# Reading a nanobody design run against the bromodomain of abo2

Target, the bromodomain of the ATPase with bromodomain protein abo2 from *Schizosaccharomyces pombe*: KIKNKIQVKLSSILEMLRSRYKKFKKPIIDLNDIYIDESNERVVKGKSKDNFEYFLSGNTVTRKKDNACFKMMNFEEIERRLWSGRYCTPKEFLRDIKMIKQDAILSGDVNLKHKAKEMFAHAELNVDEL

Starting design, a nanobody, with residues in both chains numbered straight along the sequence shown: QVQLVESGGGLVQAGGSLTLSCVASGRGFSLYNMGWFRQAPGKEREFVAAINWDDGITNYADSVKGRFTISRDDAKNTVYLQMNSLKPEETAVYYCAAVDILIPEYLDDPDNYWGQGTQVTVSS

Predicted complex (target, then binder):
Amino acid sequence: KIKNKIQVKLSSILEMLRSRYKKFKKPIIDLNDIYIDESNERVVKGKSKDNFEYFLSGNTVTRKKDNACFKMMNFEEIERRLWSGRYCTPKEFLRDIKMIKQDAILSGDVNLKHKAKEMFAHAELNVDEL
Amino acid sequence: QVQLVESGGGLVQAGGSLTLSCVASGRGFSLYNMGWFRQAPGKEREFVAAINWDDGITNYADSVKGRFTISRDDAKNTVYLQMNSLKPEETAVYYCAAVDILIPEYLDDPDNYWGQGTQVTVSS
Repeated sequence: KIKNKIQVKLSSILEMLRSRYKKFKKPIIDLNDIYIDESNERVVKGKSKDNFEYFLSGNTVTRKKDNACFKMMNFEEIERRLWSGRYCTPKEFLRDIKMIKQDAILSGDVNLKHKAKEMFAHAELNVDEL
Repeated sequence: QVQLVESGGGLVQAGGSLTLSCVASGRGFSLYNMGWFRQAPGKEREFVAAINWDDGITNYADSVKGRFTISRDDAKNTVYLQMNSLKPEETAVYYCAAVDILIPEYLDDPDNYWGQGTQVTVSS
């Protein structure tokens, strides 16, 4: 469809990113375990090798040790937003991709940081070519 | 990729007001957290104010809360610092910064961008 030109172009970029950067298909913090503590907040154990405890508040996850806030953005969520028509401009797509980079930096994992910087650079170059 | 140019500095009397501007050139301005830092002669650079790129939440150093206001205009690629009730000890070179994330451990990352600074002098 002509009115969905941006969706088609962004979908091609997302497909390339997903194939190259599979680590970002899901959030870098695994939310498989959910616990309700006495303050009526959810405590979610991450399955990262740091084994930190996390609080869940809406779509934001906060690391208990240092109160670092993770956006939990990932390629699956970006795909849902793309096909629900949420991206009116390529910049809006890049903002969500940037959240993945931000979470990776905040995690403190050097390898994730480098991968995310690389991933965002590729996304930026491909969007600029639109 | 991003170049930052500060302006609006100058001489002002204690109790006065001044507005600093930082114009960014290059792509992706709206994707950076923007901050103001300052460095007085013989002192280390210190944090003044910041505004997040994604939600617009602002943060201020305790010494300037209630007197300074940071804002951004993504259409003009500009960040502002409104400084009211200025004190002589706020005499410094003020720097604009564009960073991926505002945490102390990340500020020295080579991917961050810094302006050249603008002098603010507050006379008593």

The structures and every verdict on binding below were computed; none of them was measured in an experiment.

**Round 1.** D54Q + D100T changed two acidic residues of the starting design. Asp54, in CDR2, formed a salt bridge with the target's Lys71 and a backbone hydrogen bond to its Arg95. Asp100, in CDR3, lay against Lys98 and Ile105 and formed salt bridges with Lys98 and Lys101. The pair brought a large predicted loss, so the starting design remained the parent. The modelled complex was no longer reliable enough to read contacts from. Losing two negative charges that faced basic residues probably hurt, but the round cannot say which loss mattered more.

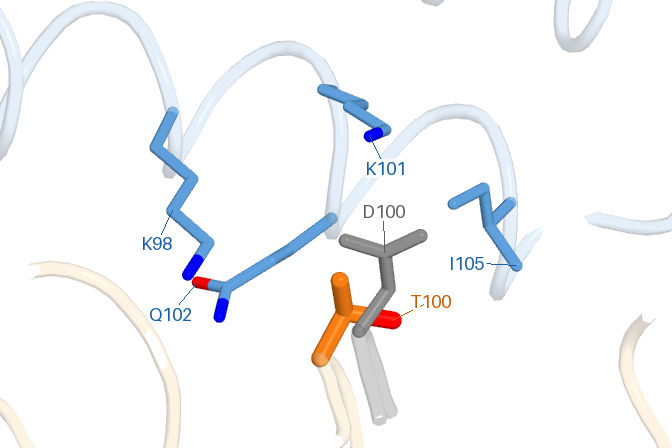
Close-up of D100T, with the old side chain in gray, the new one in orange, and the target's Lys98, Lys101, Gln102 and Ile105 in blue. The close-ups each come from a single predicted structure, whose polar contacts are dashed; the text follows the consensus of the predictions, so the two can differ.

**Round 2.** S30D put an acid into CDR1, where Ser30 had made only slight contact with the target's Lys91. Predicted affinity increased, and S30D was carried forward as the new parent. Asp30 lay against Lys91 and formed a salt bridge with it. Opposite charges meeting is the likely reason, and it appeared to outweigh two losses elsewhere: the hydrogen bond from Trp53 to Gln102 and the salt bridge from Asp111 to Lys117.

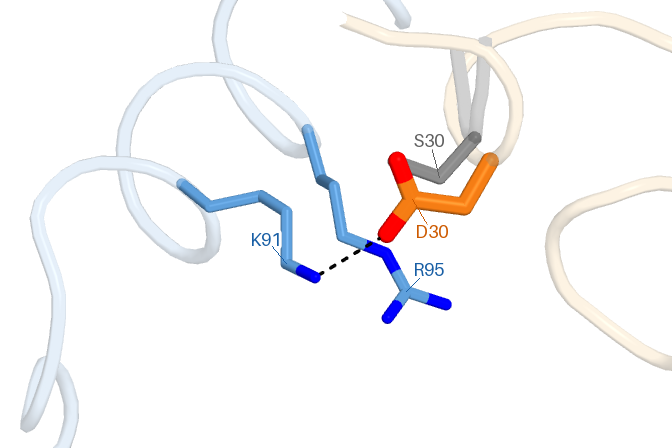
Close-up of S30D, with the target's Lys91 and Arg95.

**Round 3.** L31W enlarged a CDR1 residue. Leu31 rested on the target's Leu94 and Arg95, and its backbone hydrogen-bonded to Lys98. The substitution was predicted to be damaging, and the parent stayed. Yet Trp31 kept those contacts and added Lys91 and Phe120. Among the changes elsewhere, Asp111 exchanged its salt bridge with Lys101 for a nonpolar contact with Lys117. The contacts do not clearly explain the loss; more contact did not mean a better prediction here.

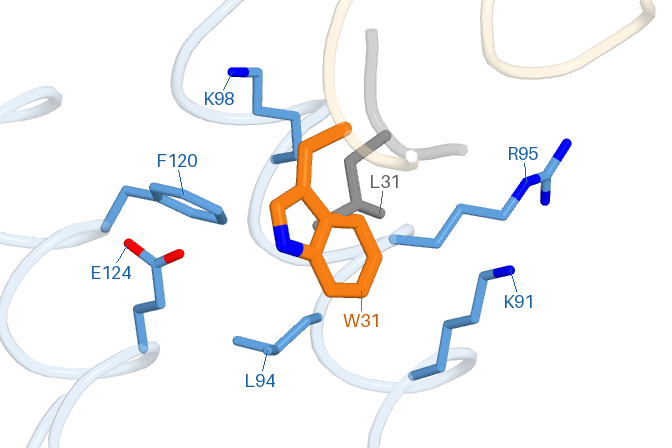
Close-up of L31W, with the target's Lys91, Leu94, Arg95, Lys98, Phe120 and Glu124.

**Round 4.** L31P was tried at the same CDR1 position, replacing the same leucine and its contacts with Leu94, Arg95 and Lys98. Predicted affinity decreased sharply, so the parent was unchanged. Pro31 kept the backbone hydrogen bond to Lys98 and still touched Arg95, but no longer met Leu94. Arg27 and Asp111 even gained salt bridges, with the target's Glu124 and Lys117. A smaller side chain that gives up a nonpolar contact may be part of the reason, though it hardly accounts for so large a drop.

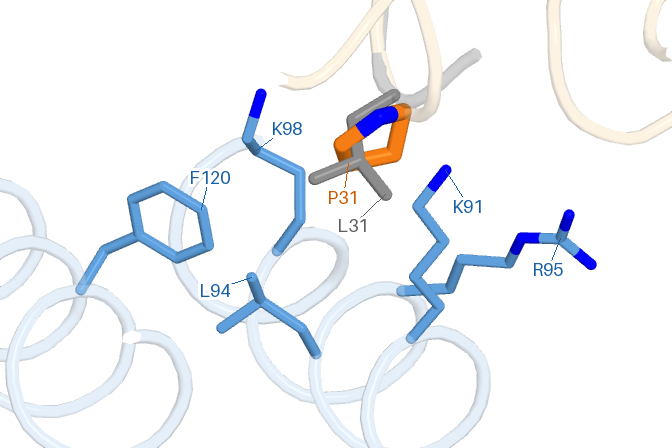
Close-up of L31P, with the target's Lys91, Leu94, Arg95, Lys98 and Phe120.

**Round 5.** Y32N replaced the neighboring CDR1 tyrosine, which only grazed the target's Lys98. The result was a large predicted loss, and the parent was kept. No dependable placement of the binder emerged, so there were no new contacts to compare. Tyr32's slight contact does not explain its apparent importance. It may have helped to support the binder's own loops, but the contacts cannot show that.

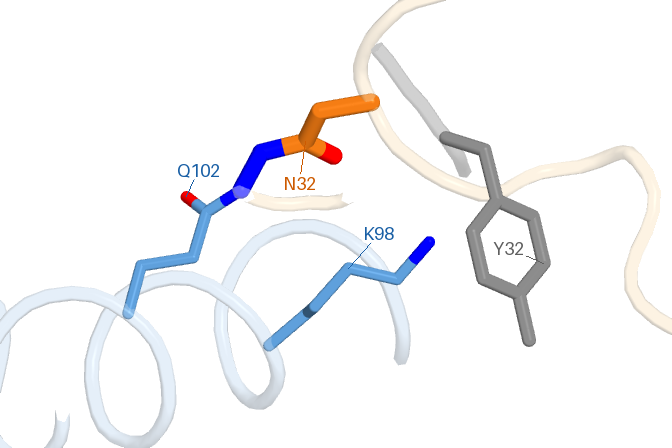
Close-up of Y32N, with the target's Lys98 and Gln102.

**Round 6.** Y106L exchanged an aromatic CDR3 residue for a smaller, aliphatic one. Tyr106 lay against the target's Ile105. The substitution came with a predicted loss, and the parent held. Leu106 made only light contact with Ile105 and Lys113. Asp109 and Asp111 picked up salt bridges with Lys113 and Lys117, although Asp111 lost its bridge to Lys101. The likeliest reason is that leucine lacks the size of tyrosine's ring and covers this patch less well.

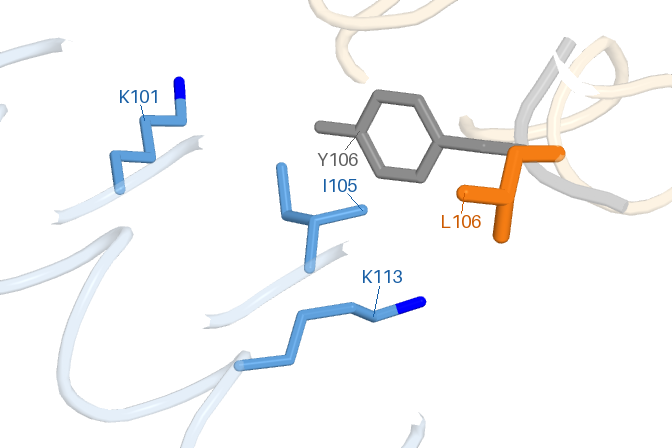
Close-up of Y106L, with the target's Lys101, Ile105 and Lys113.

**Round 7.** I103A trimmed another CDR3 side chain. Ile103 made a nonpolar contact with the target's Leu106. This too was predicted to be damaging, leaving the parent in place. Ala103 had no lasting contact with the target. Other residues rearranged, and Trp53 regained its hydrogen bond to Gln102, but this did not make up the difference. Alanine was probably too small to reach Leu106.

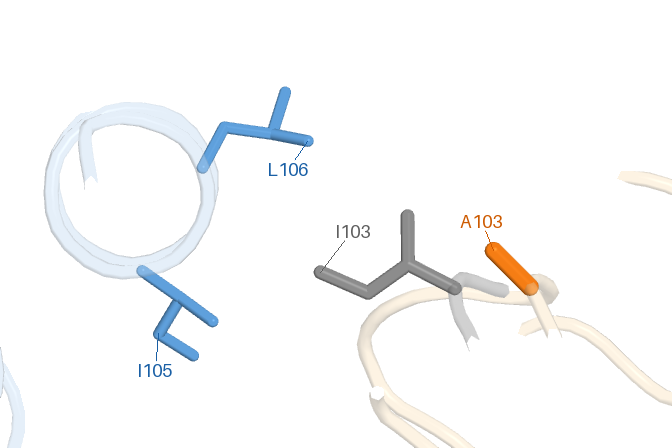
Close-up of I103A, with the target's Ile105 and Leu106.

**Round 8.** D54Q + D109T replaced an acid in CDR2 and another in CDR3. In the parent, Asp54 formed a salt bridge with the target's Lys71, and Asp109 formed one with Lys117. Predicted affinity fell by a large margin, and the parent did not change. The new complex could not be modelled with confidence. Both substitutions removed a negative charge facing a lysine, a plausible cause, but their separate shares are unknown.

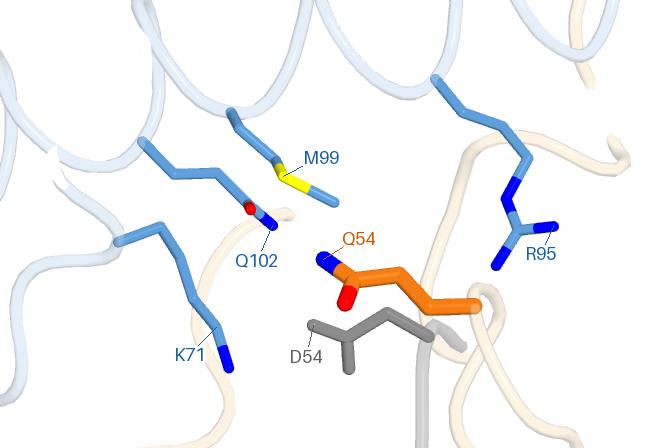
Close-up of D54Q, with the target's Lys71, Arg95, Met99 and Gln102.

**Round 9.** L31Q + D54E made a CDR1 leucine polar and lengthened the CDR2 acid. Leu31 touched Leu94 and Arg95 and bonded to Lys98 through its backbone, while Asp54 paired with Lys71. The outcome was again a large predicted loss, with the parent retained. No trustworthy set of contacts came out of the model. A polar side chain probably suits the nonpolar contact with Leu94 poorly, but Glu54 may also have contributed, even though it kept the charge.

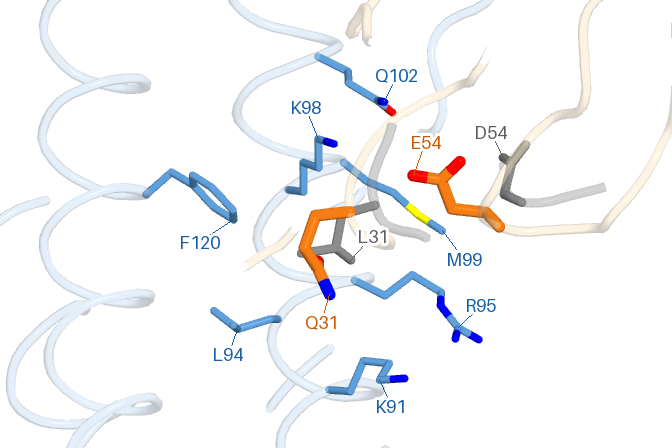
Close-up of L31Q and D54E, with the target's Lys91, Leu94, Arg95, Lys98, Met99, Gln102 and Phe120.

**Round 10.** D111R reversed the charge of a CDR3 residue. Asp111 formed a salt bridge with the target's Lys101. The substitution was predicted to be strongly damaging, and the parent stood. The binder could no longer be placed reliably. Arginine would bring a positive charge toward a surface rich in lysines, so repulsion is the likely explanation.

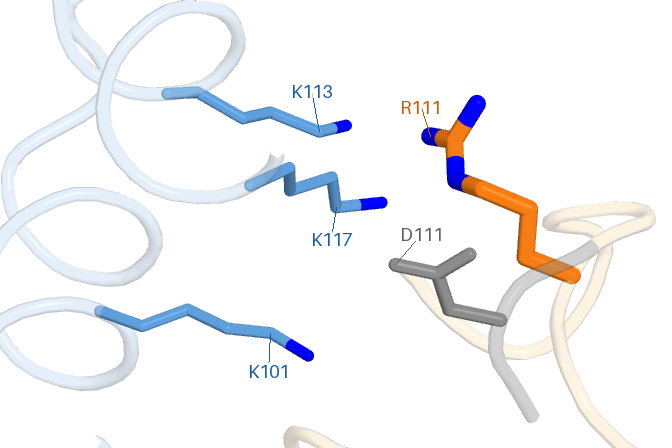
Close-up of D111R, with the target's Lys101, Lys113 and Lys117.

**Round 11.** D30E + I101L made two conservative changes. Asp30, in CDR1, touched Lys91 and formed a salt bridge with it; Ile101, in CDR3, contacted Ile105 and Leu106. There was a predicted loss, so neither substitution was carried forward. Both new residues preserved the contacts of the old ones, while Asp100 lost its packing against Lys101. That gives little explanation, and the two effects cannot be separated.

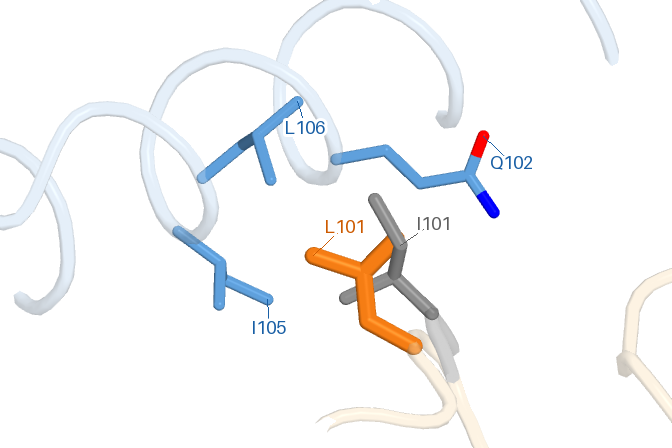
Close-up of I101L, with the target's Gln102, Ile105 and Leu106.

**Round 12.** V99T changed a CDR3 residue that had no lasting contact with the target. It brought a predicted gain and became part of the new parent. Thr99 did not touch the target either. Elsewhere, Trp53 hydrogen-bonded to Gln102, Asp100 met Ile105 and Tyr106 reached Lys117, while Asp111 lost its salt bridge with Lys101. The benefit may have been indirect, through the loop, but the contacts do not establish how.

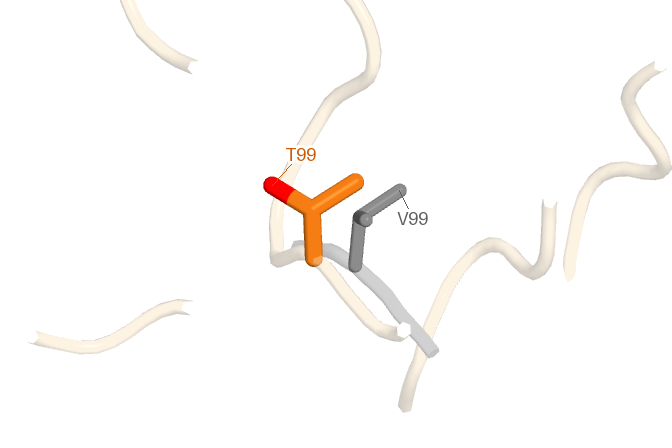
Close-up of V99T, where no target residue is near enough to be drawn.

**Round 13.** E105D shortened an acidic CDR3 side chain that made no steady contact with the target. It was predicted to be tolerated, with affinity about the same, and the parent was left as it was. Asp105 made no steady contact either. Keeping the charge at a position away from the interface fits the lack of change.

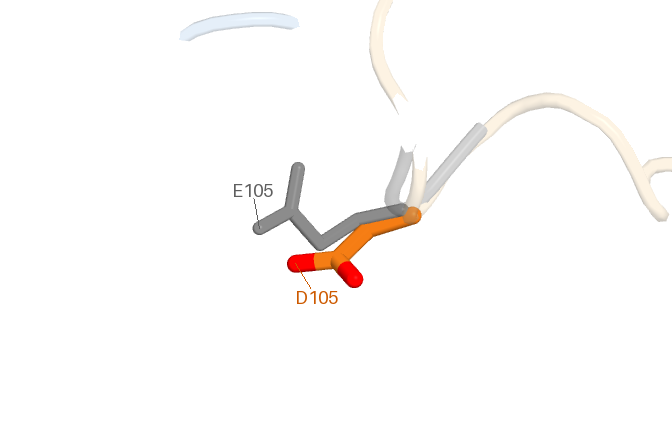
Close-up of E105D, where no target residue is near enough to be drawn.

**Round 14.** D109E lengthened a CDR3 acid. Asp109 formed salt bridges with both Lys113 and Lys117 of the target. A large predicted loss followed, and the parent was not replaced. Glu109 kept the bridge to Lys113 but not the one to Lys117, and contacts made by Asp100, Ile103 and Tyr106 also disappeared. Since the charge was unchanged, the longer side chain probably fitted this site less well.

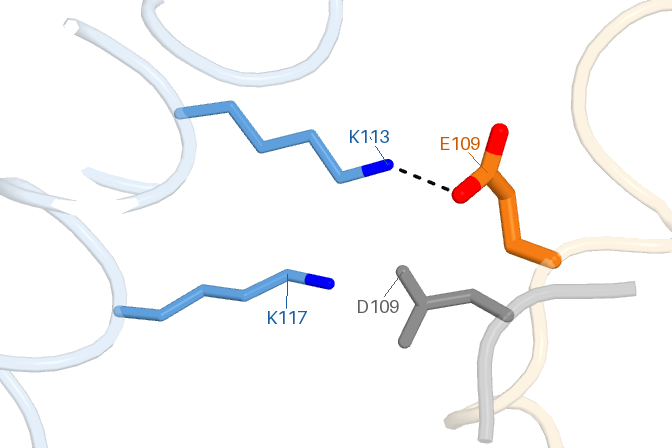
Close-up of D109E, with the target's Lys113 and Lys117.

**Round 15.** Y106D put an acid where Tyr106, in CDR3, lay against Ile105, Lys113 and Lys117. Predicted affinity decreased greatly, and the parent remained. Asp106 gained a salt bridge with Lys113 but lost the broader contact, and Asp100 and Ile103 each lost a contact as well. The new charge pair probably could not replace the large aromatic surface.

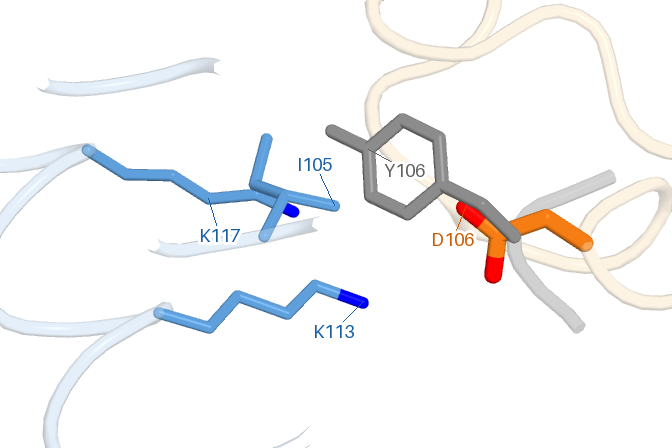
Close-up of Y106D, with the target's Ile105, Lys113 and Lys117.

**Round 16.** D30N neutralized the CDR1 acid that touched Lys91 and formed a salt bridge with it. The substitution was predicted to be damaging, so Asp30 was kept. Asn30 still lay against Lys91, but without the salt bridge; Tyr106 also lost its contact with Lys113. With a side chain of similar size, the missing charge is the likely reason.

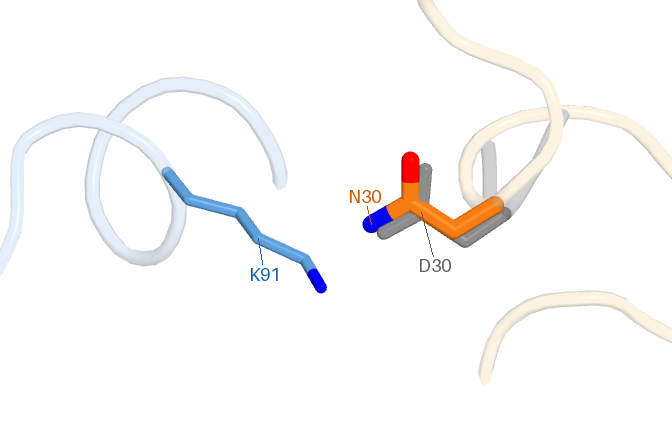
Close-up of D30N, with the target's Lys91.

**Round 17.** G28T + L102F altered CDR1 and CDR3 at positions where neither old residue had steady contact with the target. Together they gave a predicted gain and were both carried forward. Thr28 lightly touched Lys91, while Phe102 made no steady contact. Arg27 shifted its salt bridge from Asp128 to Glu124, and Asp111 packed against Lys117, though Trp53 lost its hydrogen bond to Gln102. These mixed changes do not settle the cause, or which substitution helped.

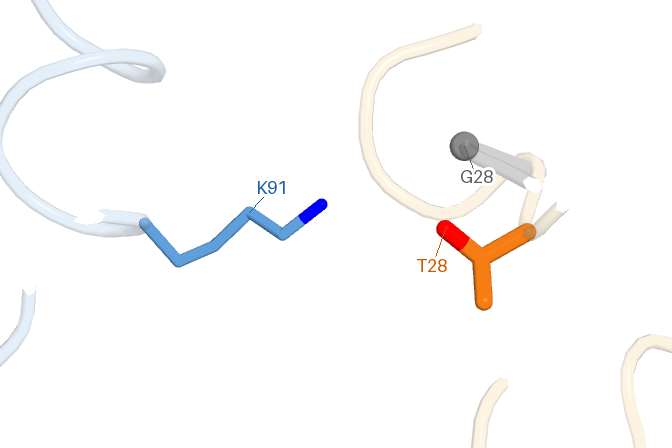
Close-up of G28T, with the target's Lys91.

The parent after this round was the best design overall, combining S30D, V99T, G28T and L102F. It was predicted to bind far better than the starting design, with a confidently modelled interface.

Final design: QVQLVESGGGLVQAGGSLTLSCVASGRTFDLYNMGWFRQAPGKEREFVAAINWDDGITNYADSVKGRFTISRDDAKNTVYLQMNSLKPEETAVYYCAATDIFIPEYLDDPDNYWGQGTQVTVSS

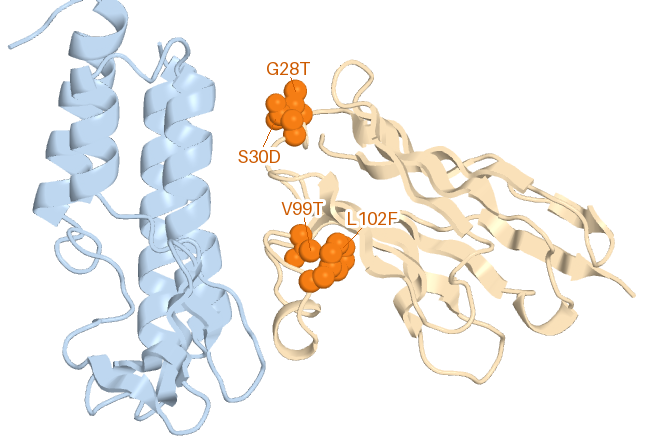
The whole final complex, with the target in pale blue, the binder in pale orange, and side chains that differ from the start as orange spheres.

## What this target wants from a binder

The predictions favor acidic side chains facing the target's lysine-rich helices. At position 30, aspartate outperformed both serine and asparagine, consistent with a useful charge pair with Lys91. Aspartate is also favored at 109, where even glutamate was costly, and an acid is preferable to arginine at 111. Asp54 and Asp100 look valuable too, but they were changed only alongside other residues, so their individual importance is less certain.

Between these charges, the binder needs nonpolar and aromatic surface. Leucine is the best choice tested at 31, tyrosine at 106 and isoleucine at 103, the last two meeting Ile105 and Leu106 respectively. Tyr32 is also worth keeping, although its contacts do not show why.

The predictions advise against positive charge at 111, trimming the nonpolar CDR3 contacts, and assuming that a larger residue or an extra salt bridge must help. Positions with little or no direct contact still deserve testing: V99T was favorable alone, and G28T + L102F was favorable as a pair, for reasons the contacts leave open.